# Fitting a nanobody to an M15A peptidase domain

A site made of helices and neighbouring loops poses a chemical problem: nonpolar groups lie among polar and charged ones, so a binder must bury the former without stranding the latter away from water. Our target is a peptidase M15A C-terminal domain-containing protein from Pseudomonadota, possibly just one domain of it.

Target sequence: MIDPQITPNFHLKEWKTHDGTGVPWDLIENVTKCAHNLQVLRNEIGKPITIISGFRNLTYNTKIGSKPTSQHVKGTAADIKVRGMSPKDVANAIEDLINDGKMDQGGVGVYSSFTHYDCRGKKARWRG

Starting nanobody: QVQLVESGGGSVQAGGSLRLSCAASGVFTGPNNMGWFRQAPGKQREFVAAIFPLGDSTYYADSVKGRFTITRDNAKNTMYLQMDSLKPEDTAVYYCNALDIGVGITIENYWGQGTQVTVSS

Predicted starting complex, target first:
């Protein structure tokens, strides 16, 4: 398995679908954009970011009951955890960076054990 | 502004080798991914190989893994694709691509004009 390093703290394999399939060729640009946005967050908070879900191929995404329009299917999204921060604290940090123009606008979702970020370009906010 | 120019294409018998070059003119504004894509007549453009700016890391399509090698010479601002054990299904126009990540996470996507590779049986 090739493990390209995209940014100082993020590798391509971190976006791989949990069924073992890699990021398809037409989504490399989207994953690159997502990874660079998360690198900005990483630099700001000064703590490691764990990606618990990145790209989801459509078959896997359907299997777990997610919508076919999910940003994970497009490679623009990541569900993340940061040790020592609540999912809400992570979301607030992302929100501040978006408002400061340092991260791309997109989706921010707060779940019980993780925070969702995507760089879709259109504001979306929710609780899961 | 970056311009990408491919060279090294041509005709070769199956089992032969070719080396493609992609010369970048201009200056990238930040880290940049570079890669090769190809498009056969009547088909969608498909990914071939990519090289990332950190860690000498590379990524290959399954169809070319073990036969193609992507490398990069930063001093010459040039990327290469060594294509060995060529097959007729490798026949396509090969395009160089670069993703330049600028200030404020602005991605500029550059494409070359393409170079023809023809593999005869």
């Amino acid at each position: 398995m090739i493990d390209p390093q995209i940014t100082p703290n993020f590798h391509l394999k971190e976006w791989k679908t949990h069924d073992g399939t890699g990021v398809p060729w037409d989504l490399i640009e989207n994953v690159t954009k997502c990874a660079h946005n998360l690198q900005v967050l990483r630099n700001e908070i000064g703590k490691p970011i764990t990606i618990i879900s990145g790209f989801r191929n459509l078959t896997y995404n359907t299997k777990i009951g997610s919508k076919p329009t999910s940003q994970h299917v497009k490679g623009t999204a990541a569900d993340i955890k940061v040790r020592g921060m609540s999912p809400k604290d992570v979301a607030n940090a992302i929100e501040d960076l978006i408002n400061d123009g340092k991260m791309d606008q997109g989706g921010v979702g707060v779940y019980s054990s993780f925070t969702h970020y995507d760089c879709r370009g259109k504001k979306a906010r929710w609780r899961g | 502004q970056v311009q990408l120019v491919e060279s090294g294409g041509g005709s070769v018998q199956a089992g032969g080798s070719l080396r493609l070059s992609c010369a970048a003119s201009g200056v990238f504004t930040g880290p940049n991914n570079m890669g090769w894509f190809r498009q056969a007549p009547g088909k969608q453009r498909e990914f071939v190989a990519a090289i990332f700016p950190l860690g000498d890391s590379t990524y290959y399509a399954d169809s070319v893994k073990g036969r193609f090698t992507i490398t990069r010479d930063n001093a010459k601002n040039t990327m290469y694709l060594q294509m060995d054990s060529l097959k007729p299904e490798d026949t396509a126009v090969y395009y160089c691509n670069a993703l330049d990540i600028g200030v404020g996470i602005t991605i500029e996507n550059y494409w070359g004009q393409g170079t023809q590779v023809t593999v005869s049986s």

All structures and effects described here are inferred from computer predictions, not measured. Numbering runs sequentially along each chain rather than following an antibody scheme. Substitutions are always in the nanobody, in its binding loops CDR1, CDR2 and CDR3. Each design is compared with the template, the best design so far. The first template has no reliable placement on the target.

## Glycine 55 to leucine, threonine 58 to asparagine

Is this design predicted to bind worse than the template?

Prediction: Yes, worse. Neither version of CDR2 docks convincingly, so there are no contacts to explain the difference. The template stays.

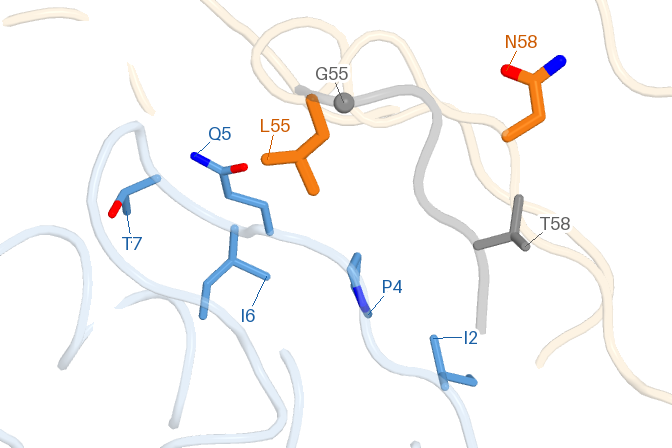
Glycine 55 to leucine and threonine 58 to asparagine near target Pro4 and Gln5, with old side chains gray, new ones orange and target residues blue. Dashes in these pictures mark polar contacts in a single prediction; the text follows the consensus of the predictions, so the two can differ.

## Leucine 54 to isoleucine, isoleucine 101 to valine

Would this design bind better or worse in the model?

Prediction: Better. A credible complex appears, with Ile54 in CDR2 against target Gln5, Thr7 and Pro8, and Val101 in CDR3 against target His36. Compact, branched side chains may suit these surfaces, though either substitution could be responsible. Both carry forward.

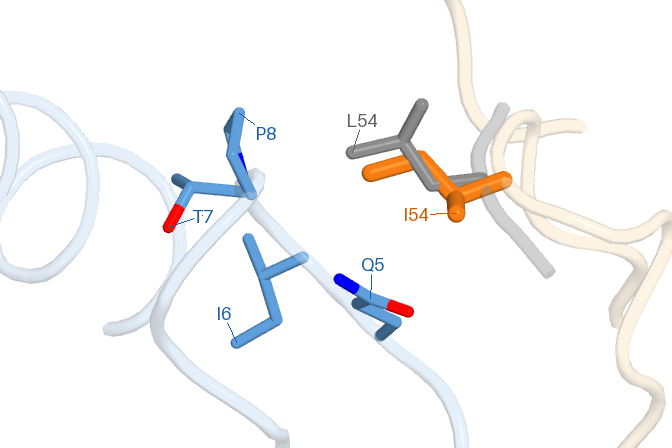
Leucine 54 to isoleucine beside target Gln5, Thr7 and Pro8.

## Tyrosine 59 to methionine, glutamate 108 to tyrosine

Is this a stronger or weaker predicted binder than the template?

Prediction: A stronger one. In CDR2, Tyr59 rests on target Pro4 and Trp25, whereas Met59 only grazes target Pro4, Leu12 and Val23. Binder Ala50 also leaves target Trp25, and CDR3 position 108 makes no lasting contact either way. The contacts do not explain the gain, but both substitutions join the template.

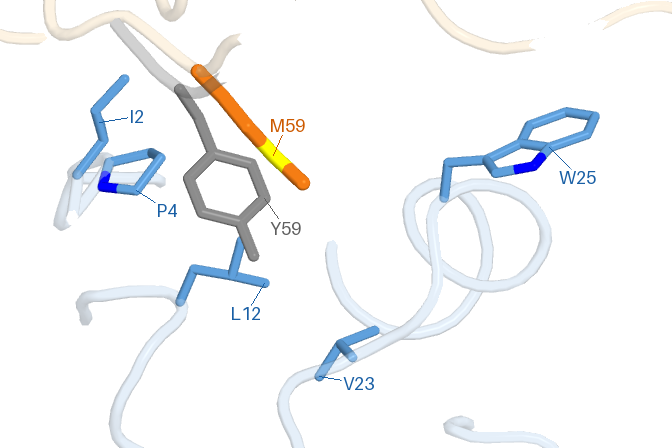
Tyrosine 59 to methionine among target Pro4, Leu12, Val23 and Trp25.

## Asparagine 33 to isoleucine, glycine 104 to arginine

What would you expect these substitutions to do to binding?

Prediction: Probably strengthen it. CDR1 position 33 trades a hydrogen bond to target Thr32 for packing against it, which threonine's methyl group allows. Arg104 in CDR3 brushes target Gly101 and Asp104, where glycine brushes only the aspartate; opposite charges may help.

Binder Ala50 regains target Trp25 and binder Ile105 reaches target Lys33, while binder Asn109 loses its hydrogen bond to target Glu29. Both substitutions are kept.

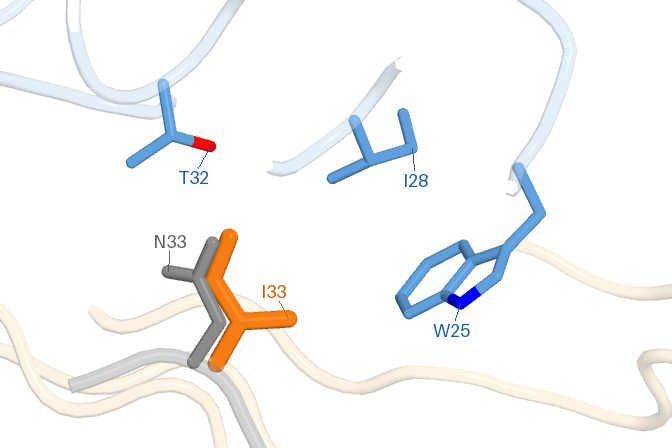
Asparagine 33 to isoleucine beside target Trp25, Ile28 and Thr32.

## Phenylalanine 52 to valine, threonine 58 to tyrosine

Does the model expect this design to bind worse?

Prediction: Yes, far worse, and no dependable complex forms. In the template's CDR2, Phe52 covers target Pro4, Gln5 and Ile6, while Thr58 skims target Ile2 and Pro4. Valine may be too small to replace the ring, or tyrosine may crowd the loop. Neither is kept.

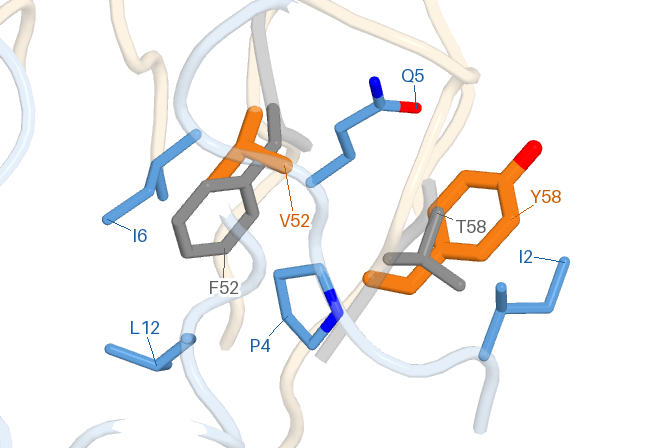
Phenylalanine 52 to valine and threonine 58 to tyrosine near target Ile2, Pro4, Gln5 and Ile6.

## Serine 57 to arginine, valine 101 to isoleucine

If you were choosing what to order, would you expect better or worse binding here?

Prediction: Worse. Arg57 in CDR2 still meets target Pro4 but lacks serine's hydrogen bond to the target's Gln5 backbone. Ile101 adds target Thr32 to its His36 contact, while binder Ile33 loses Thr32, perhaps nudged aside. The template is unchanged.

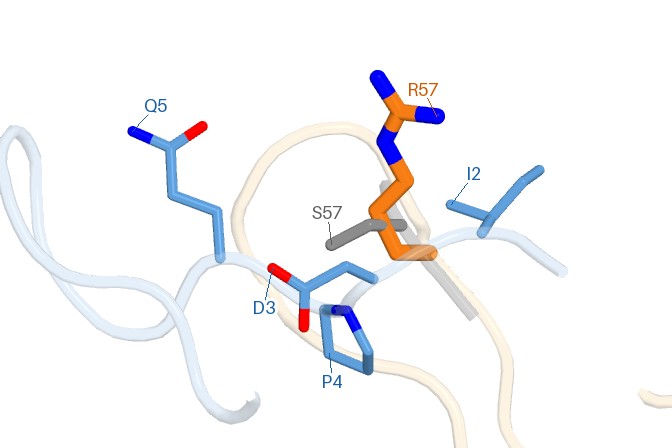
Serine 57 to arginine beside target Pro4 and Gln5.

## Isoleucine 33 to phenylalanine, isoleucine 105 to proline

Which describes this design, a stronger or a weaker predicted binder?

Prediction: A much weaker one. Phe33 reaches target Ile6 as well as Thr32, but Pro105 in CDR3 gives up target Lys33, keeping His36 and Asn37. The binder's Ser57 hydrogen bond also disappears.

Binder Ile107 gains target Thr32 and binder Asn109 bonds to target Glu29, evidently without compensating. The larger ring or the rigid proline may shift the fit. Both are dropped.

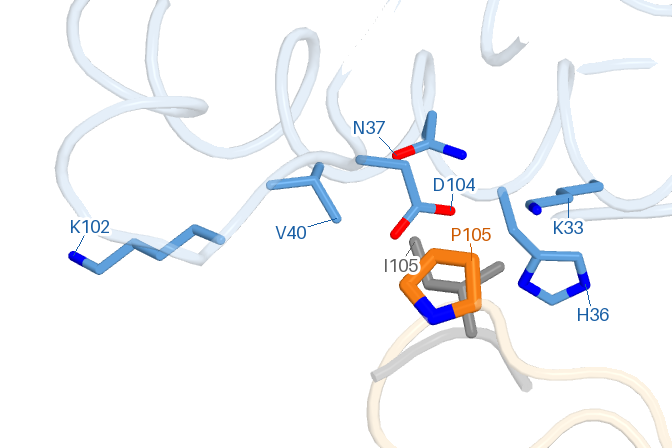
Isoleucine 105 to proline beside target Lys33, His36 and Asn37.

## Serine 57 to threonine, leucine 99 to proline

How do you expect binding to respond, if at all?

Prediction: It probably weakens sharply, and the model cannot place the nanobody reliably. Threonine keeps the hydroxyl that Ser57 offers the target's Gln5 backbone, but adds a methyl. Leu99 in CDR3 only lightly touches target Trp25, Ile28 and Glu29, so proline may act by distorting the binder's backbone. The template stands.

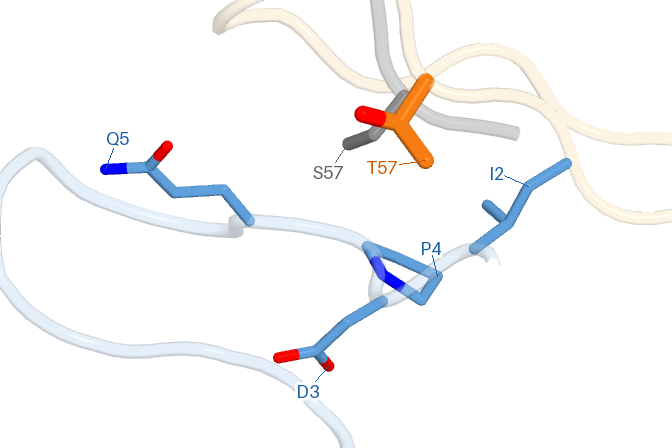
Serine 57 to threonine near target Asp3, Pro4 and Gln5.

## Isoleucine 54 to methionine, serine 57 to alanine

Is binding predicted to be worse with this pair?

Prediction: Yes, worse. Met54 adds target Ile6 to the Gln5 and Thr7 contacts, and Ala57 adds target Ile2 to Pro4. However, alanine cannot make serine's hydrogen bond, and binder Ile33 moves from target Thr32 to Trp25. The extra packing seemingly fails to repay these changes. Neither substitution stays.

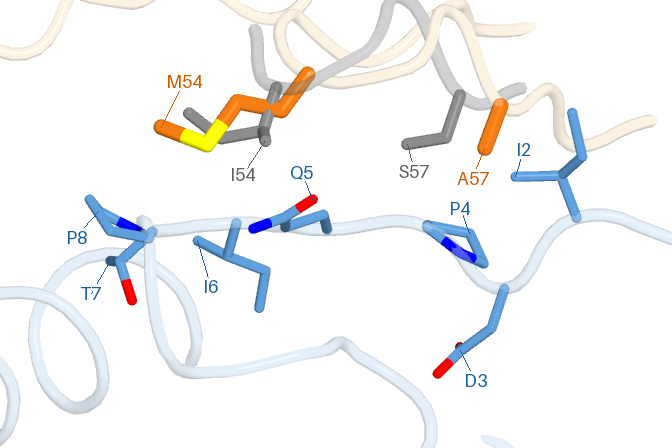
Isoleucine 54 to methionine and serine 57 to alanine along target Ile2 through Pro8.

## Isoleucine 54 to valine, serine 57 to alanine

Should this design bind better or worse than the template, by prediction?

Prediction: Worse. The shorter Val54 keeps target Gln5 but loses Thr7, and Ala57 touches target Pro4 without bonding to the backbone. Binder Asn109 gains a hydrogen bond to target Glu29. Both alanine designs lose ground, which suggests that serine matters, although position 54 changes in each. The template remains.

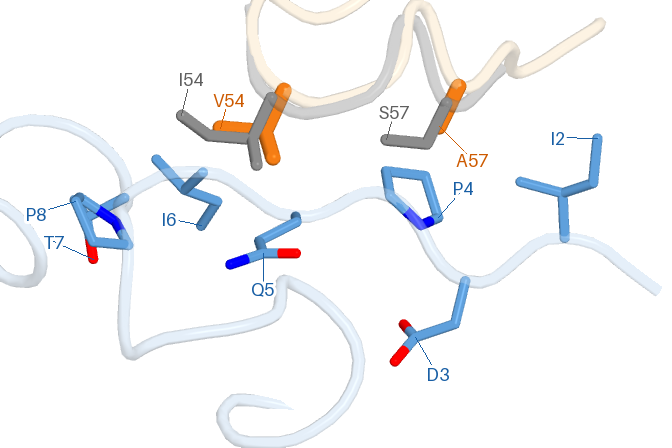
Isoleucine 54 to valine and serine 57 to alanine near target Pro4, Gln5 and Thr7.

## Isoleucine 54 to asparagine, arginine 104 to tryptophan

Is the modelled binder stronger or weaker for these substitutions?

Prediction: Far weaker, with no trustworthy docking. Asparagine puts a polar amide where Ile54 lies against target Gln5 and Thr7. Tryptophan replaces a positive charge near target Asp104 with a bulky ring. Either could disrupt the fit, and neither is kept.

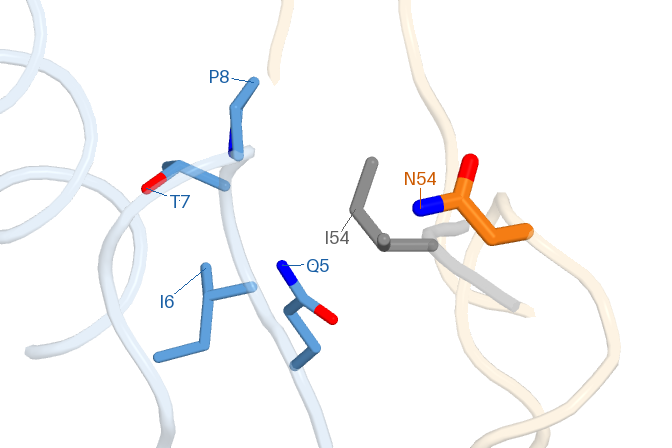
Isoleucine 54 to asparagine, laid onto the earlier design's pose beside target Gln5, Thr7 and Pro8.

## Methionine 59 to isoleucine, isoleucine 107 to lysine

What effect on binding would you expect here?

Prediction: Probably a large loss. In this template Met59 lies on target Trp25, but Ile59 meets target Pro4 instead. Ile107 in CDR3 rests on target Glu29, whereas lysine finds no stable partner despite the glutamate's opposite charge.

Binder Val101 gains target Thr32, but binder Ala50 loses target Trp25, binder Ile105 loses target Lys33, and the Ser57 hydrogen bond breaks. The whole interface appears to slip, and the template is retained.

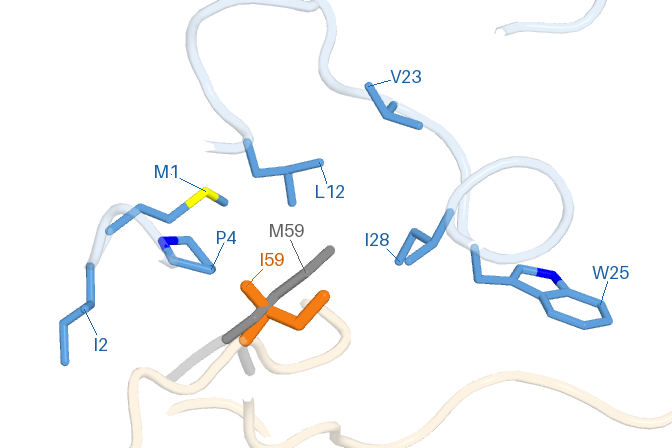
Methionine 59 to isoleucine near target Pro4, Val23 and Trp25.

## Phenylalanine 52 to tryptophan, leucine 99 to tyrosine

Will this design bind worse, according to the model?

Prediction: Yes, far worse, with no convincing complex. Both substitutions add bulk, one against target Pro4, Gln5 and Ile6, the other near target Trp25, Ile28 and Glu29. Since valine at 52 also accompanies a large loss, phenylalanine may be the fitting size, though neither design isolates it. Both substitutions are discarded.

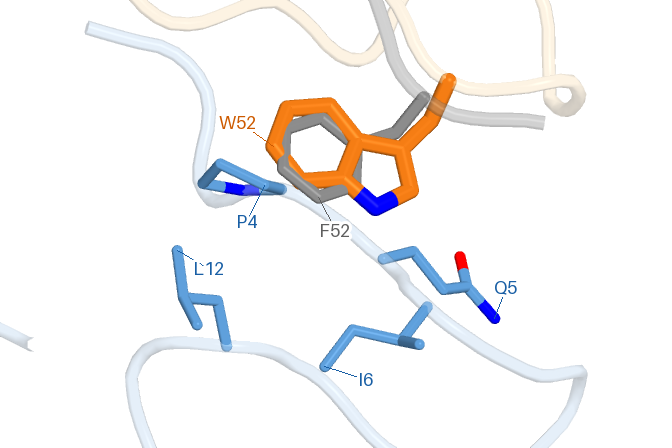
Phenylalanine 52 to tryptophan, laid onto the earlier design's pose near target Pro4, Gln5 and Ile6.

## Valine 103 to proline, threonine 106 to isoleucine

Before ordering this design, would you expect better or worse binding?

Prediction: Better. Neither CDR3 position holds a contact with the target before or after, yet neighbouring Ile107 gains target Thr32. Proline restricts the backbone and isoleucine adds nonpolar bulk, so the pair may steady the loop in a useful shape. This becomes the template.

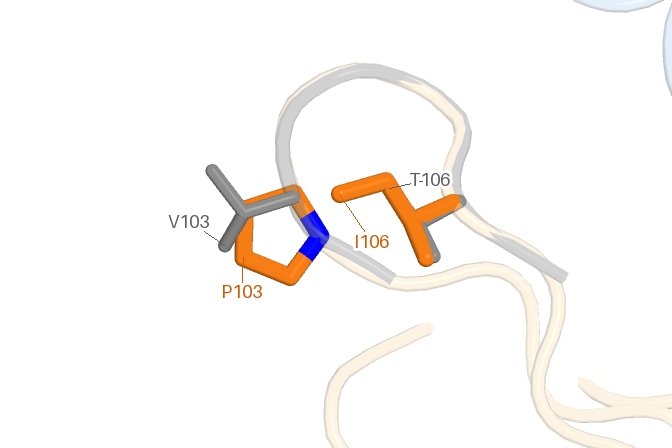
Valine 103 to proline and threonine 106 to isoleucine, with no target residue close enough to draw.

## Glycine 30 to serine, asparagine 32 to valine

Does this make a stronger or weaker predicted binder?

Prediction: A weaker one. These CDR1 positions have no lasting target contact in either form, but binder Ile107 loses target Thr32 and Lys33. An indirect effect on the seating of CDR3 is plausible. The template stays.

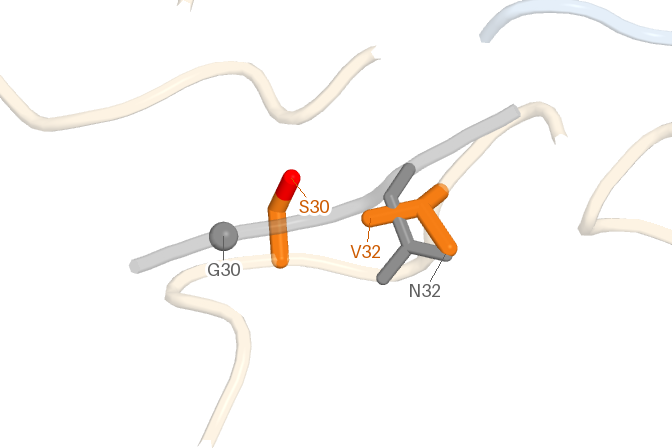
Glycine 30 to serine and asparagine 32 to valine, with no target residue within drawing range.

## Aspartate 56 to glycine, aspartate 100 to lysine

What do you expect this pair to do to binding strength?

Prediction: Probably weaken it. Neither CDR2 position 56 nor CDR3 position 100 engages the target, before or after, but binder Ile107 loses target Thr32. The aspartates may support loop shape or charge balance, and both are retained.

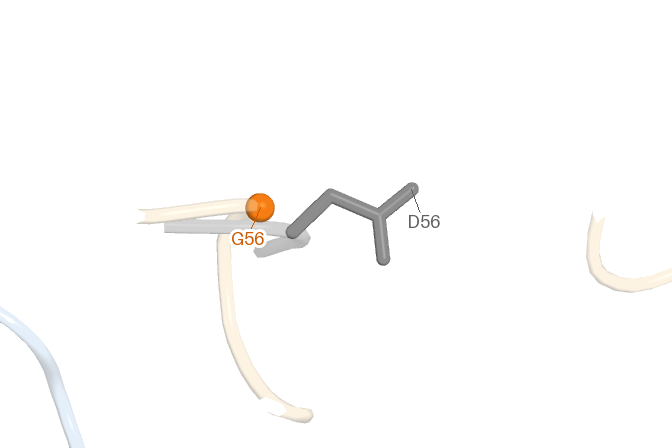
Aspartate 56 to glycine, with no target residue near enough to show.

## Glycine 30 to serine, proline 31 to threonine

Is this design expected to bind worse than the template?

Prediction: Yes, worse. Position 30 stays off the target, and Thr31 grazes target His36 just as proline does. The contacts offer no explanation, though glycine and proline often set a loop's turn. Neither substitution carries forward.

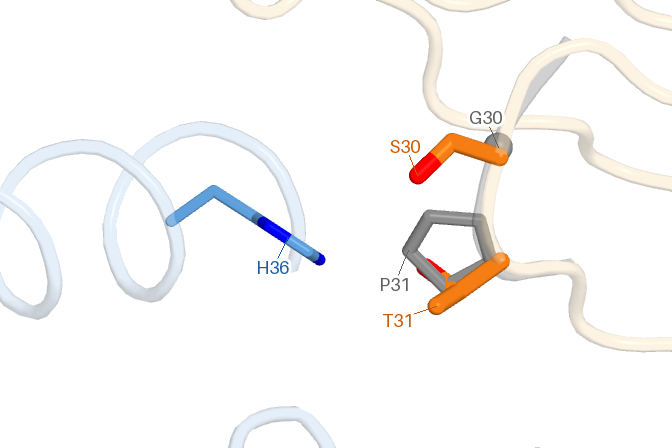
Glycine 30 to serine and proline 31 to threonine near target His36.

## Phenylalanine 28 to threonine, threonine 29 to valine

Would predicted binding be better or worse with these substitutions?

Prediction: Worse. Neither CDR1 position makes a persistent target contact in either design, so the cause is unclear. Phe28 may help support its own loop. The template is unchanged.

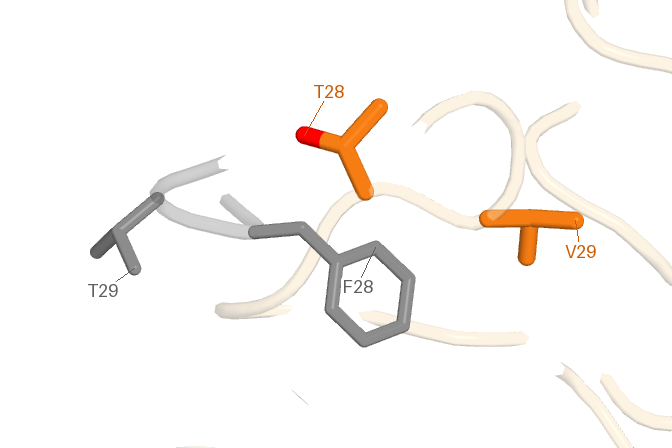
Phenylalanine 28 to threonine and threonine 29 to valine, with the old binder laid onto the new pose and no target residue close enough to draw.

## What this target asks of a binder

The best design is the template that acquired Pro103 and Ile106, and it also carries Ile33, Ile54, Met59, Val101, Arg104 and Tyr108. It is predicted to bind far better than the starting nanobody, through a confidently modelled interface.

Final nanobody: QVQLVESGGGSVQAGGSLRLSCAASGVFTGPNIMGWFRQAPGKQREFVAAIFPIGDSTMYADSVKGRFTITRDNAKNTMYLQMDSLKPEDTAVYYCNALDVGPRIIIYNYWGQGTQVTVSS

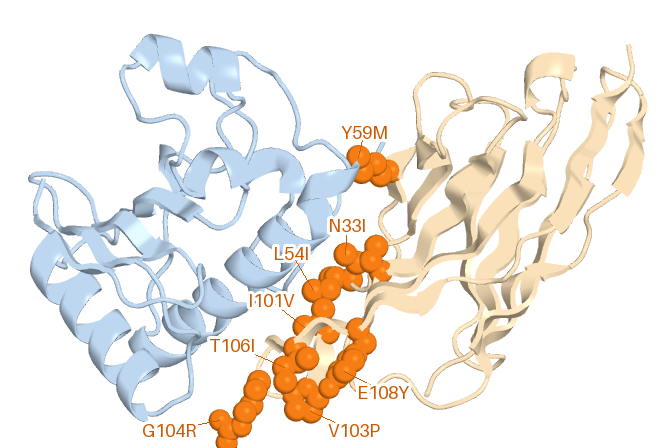
The whole final complex, with the target pale blue, the binder pale orange and side chains that differ from the start as orange spheres.

Substitutions come in pairs, so preferences at single positions remain inferences. Along the target's N-terminal loop, the predictions favor a phenyl ring at binder position 52 over Pro4 and Gln5, and isoleucine at 54 against Gln5, Thr7 and Pro8. They favor a small serine at 57, bonded to the Gln5 backbone. Framework Lys65 also meets target Met1.

Target Trp25 takes a nonpolar cover from binder Ala50, flexible Met59 and framework Phe37 and Phe47.

On the adjoining helical surface, the predictions favor aliphatic side chains even against polar residues. Binder Ile33 meets target Thr32, Leu99 meets Glu29, and Val101 meets His36. Binder Ile105 spans target Lys33, His36 and Asn37, and Ile107 spans Glu29, Thr32 and Lys33. At the edge, binder Arg104 hydrogen bonds to the target's Gly101 backbone.

The predictions argue against resizing Phe52, replacing Ser57, putting proline at 99 or 105, or trading the packing isoleucines at 54 and 107 for polar or charged residues. They also favor keeping residues that may shape the loops, including Gly30, Pro103 and Ile106, even though these make no steady contact with the target.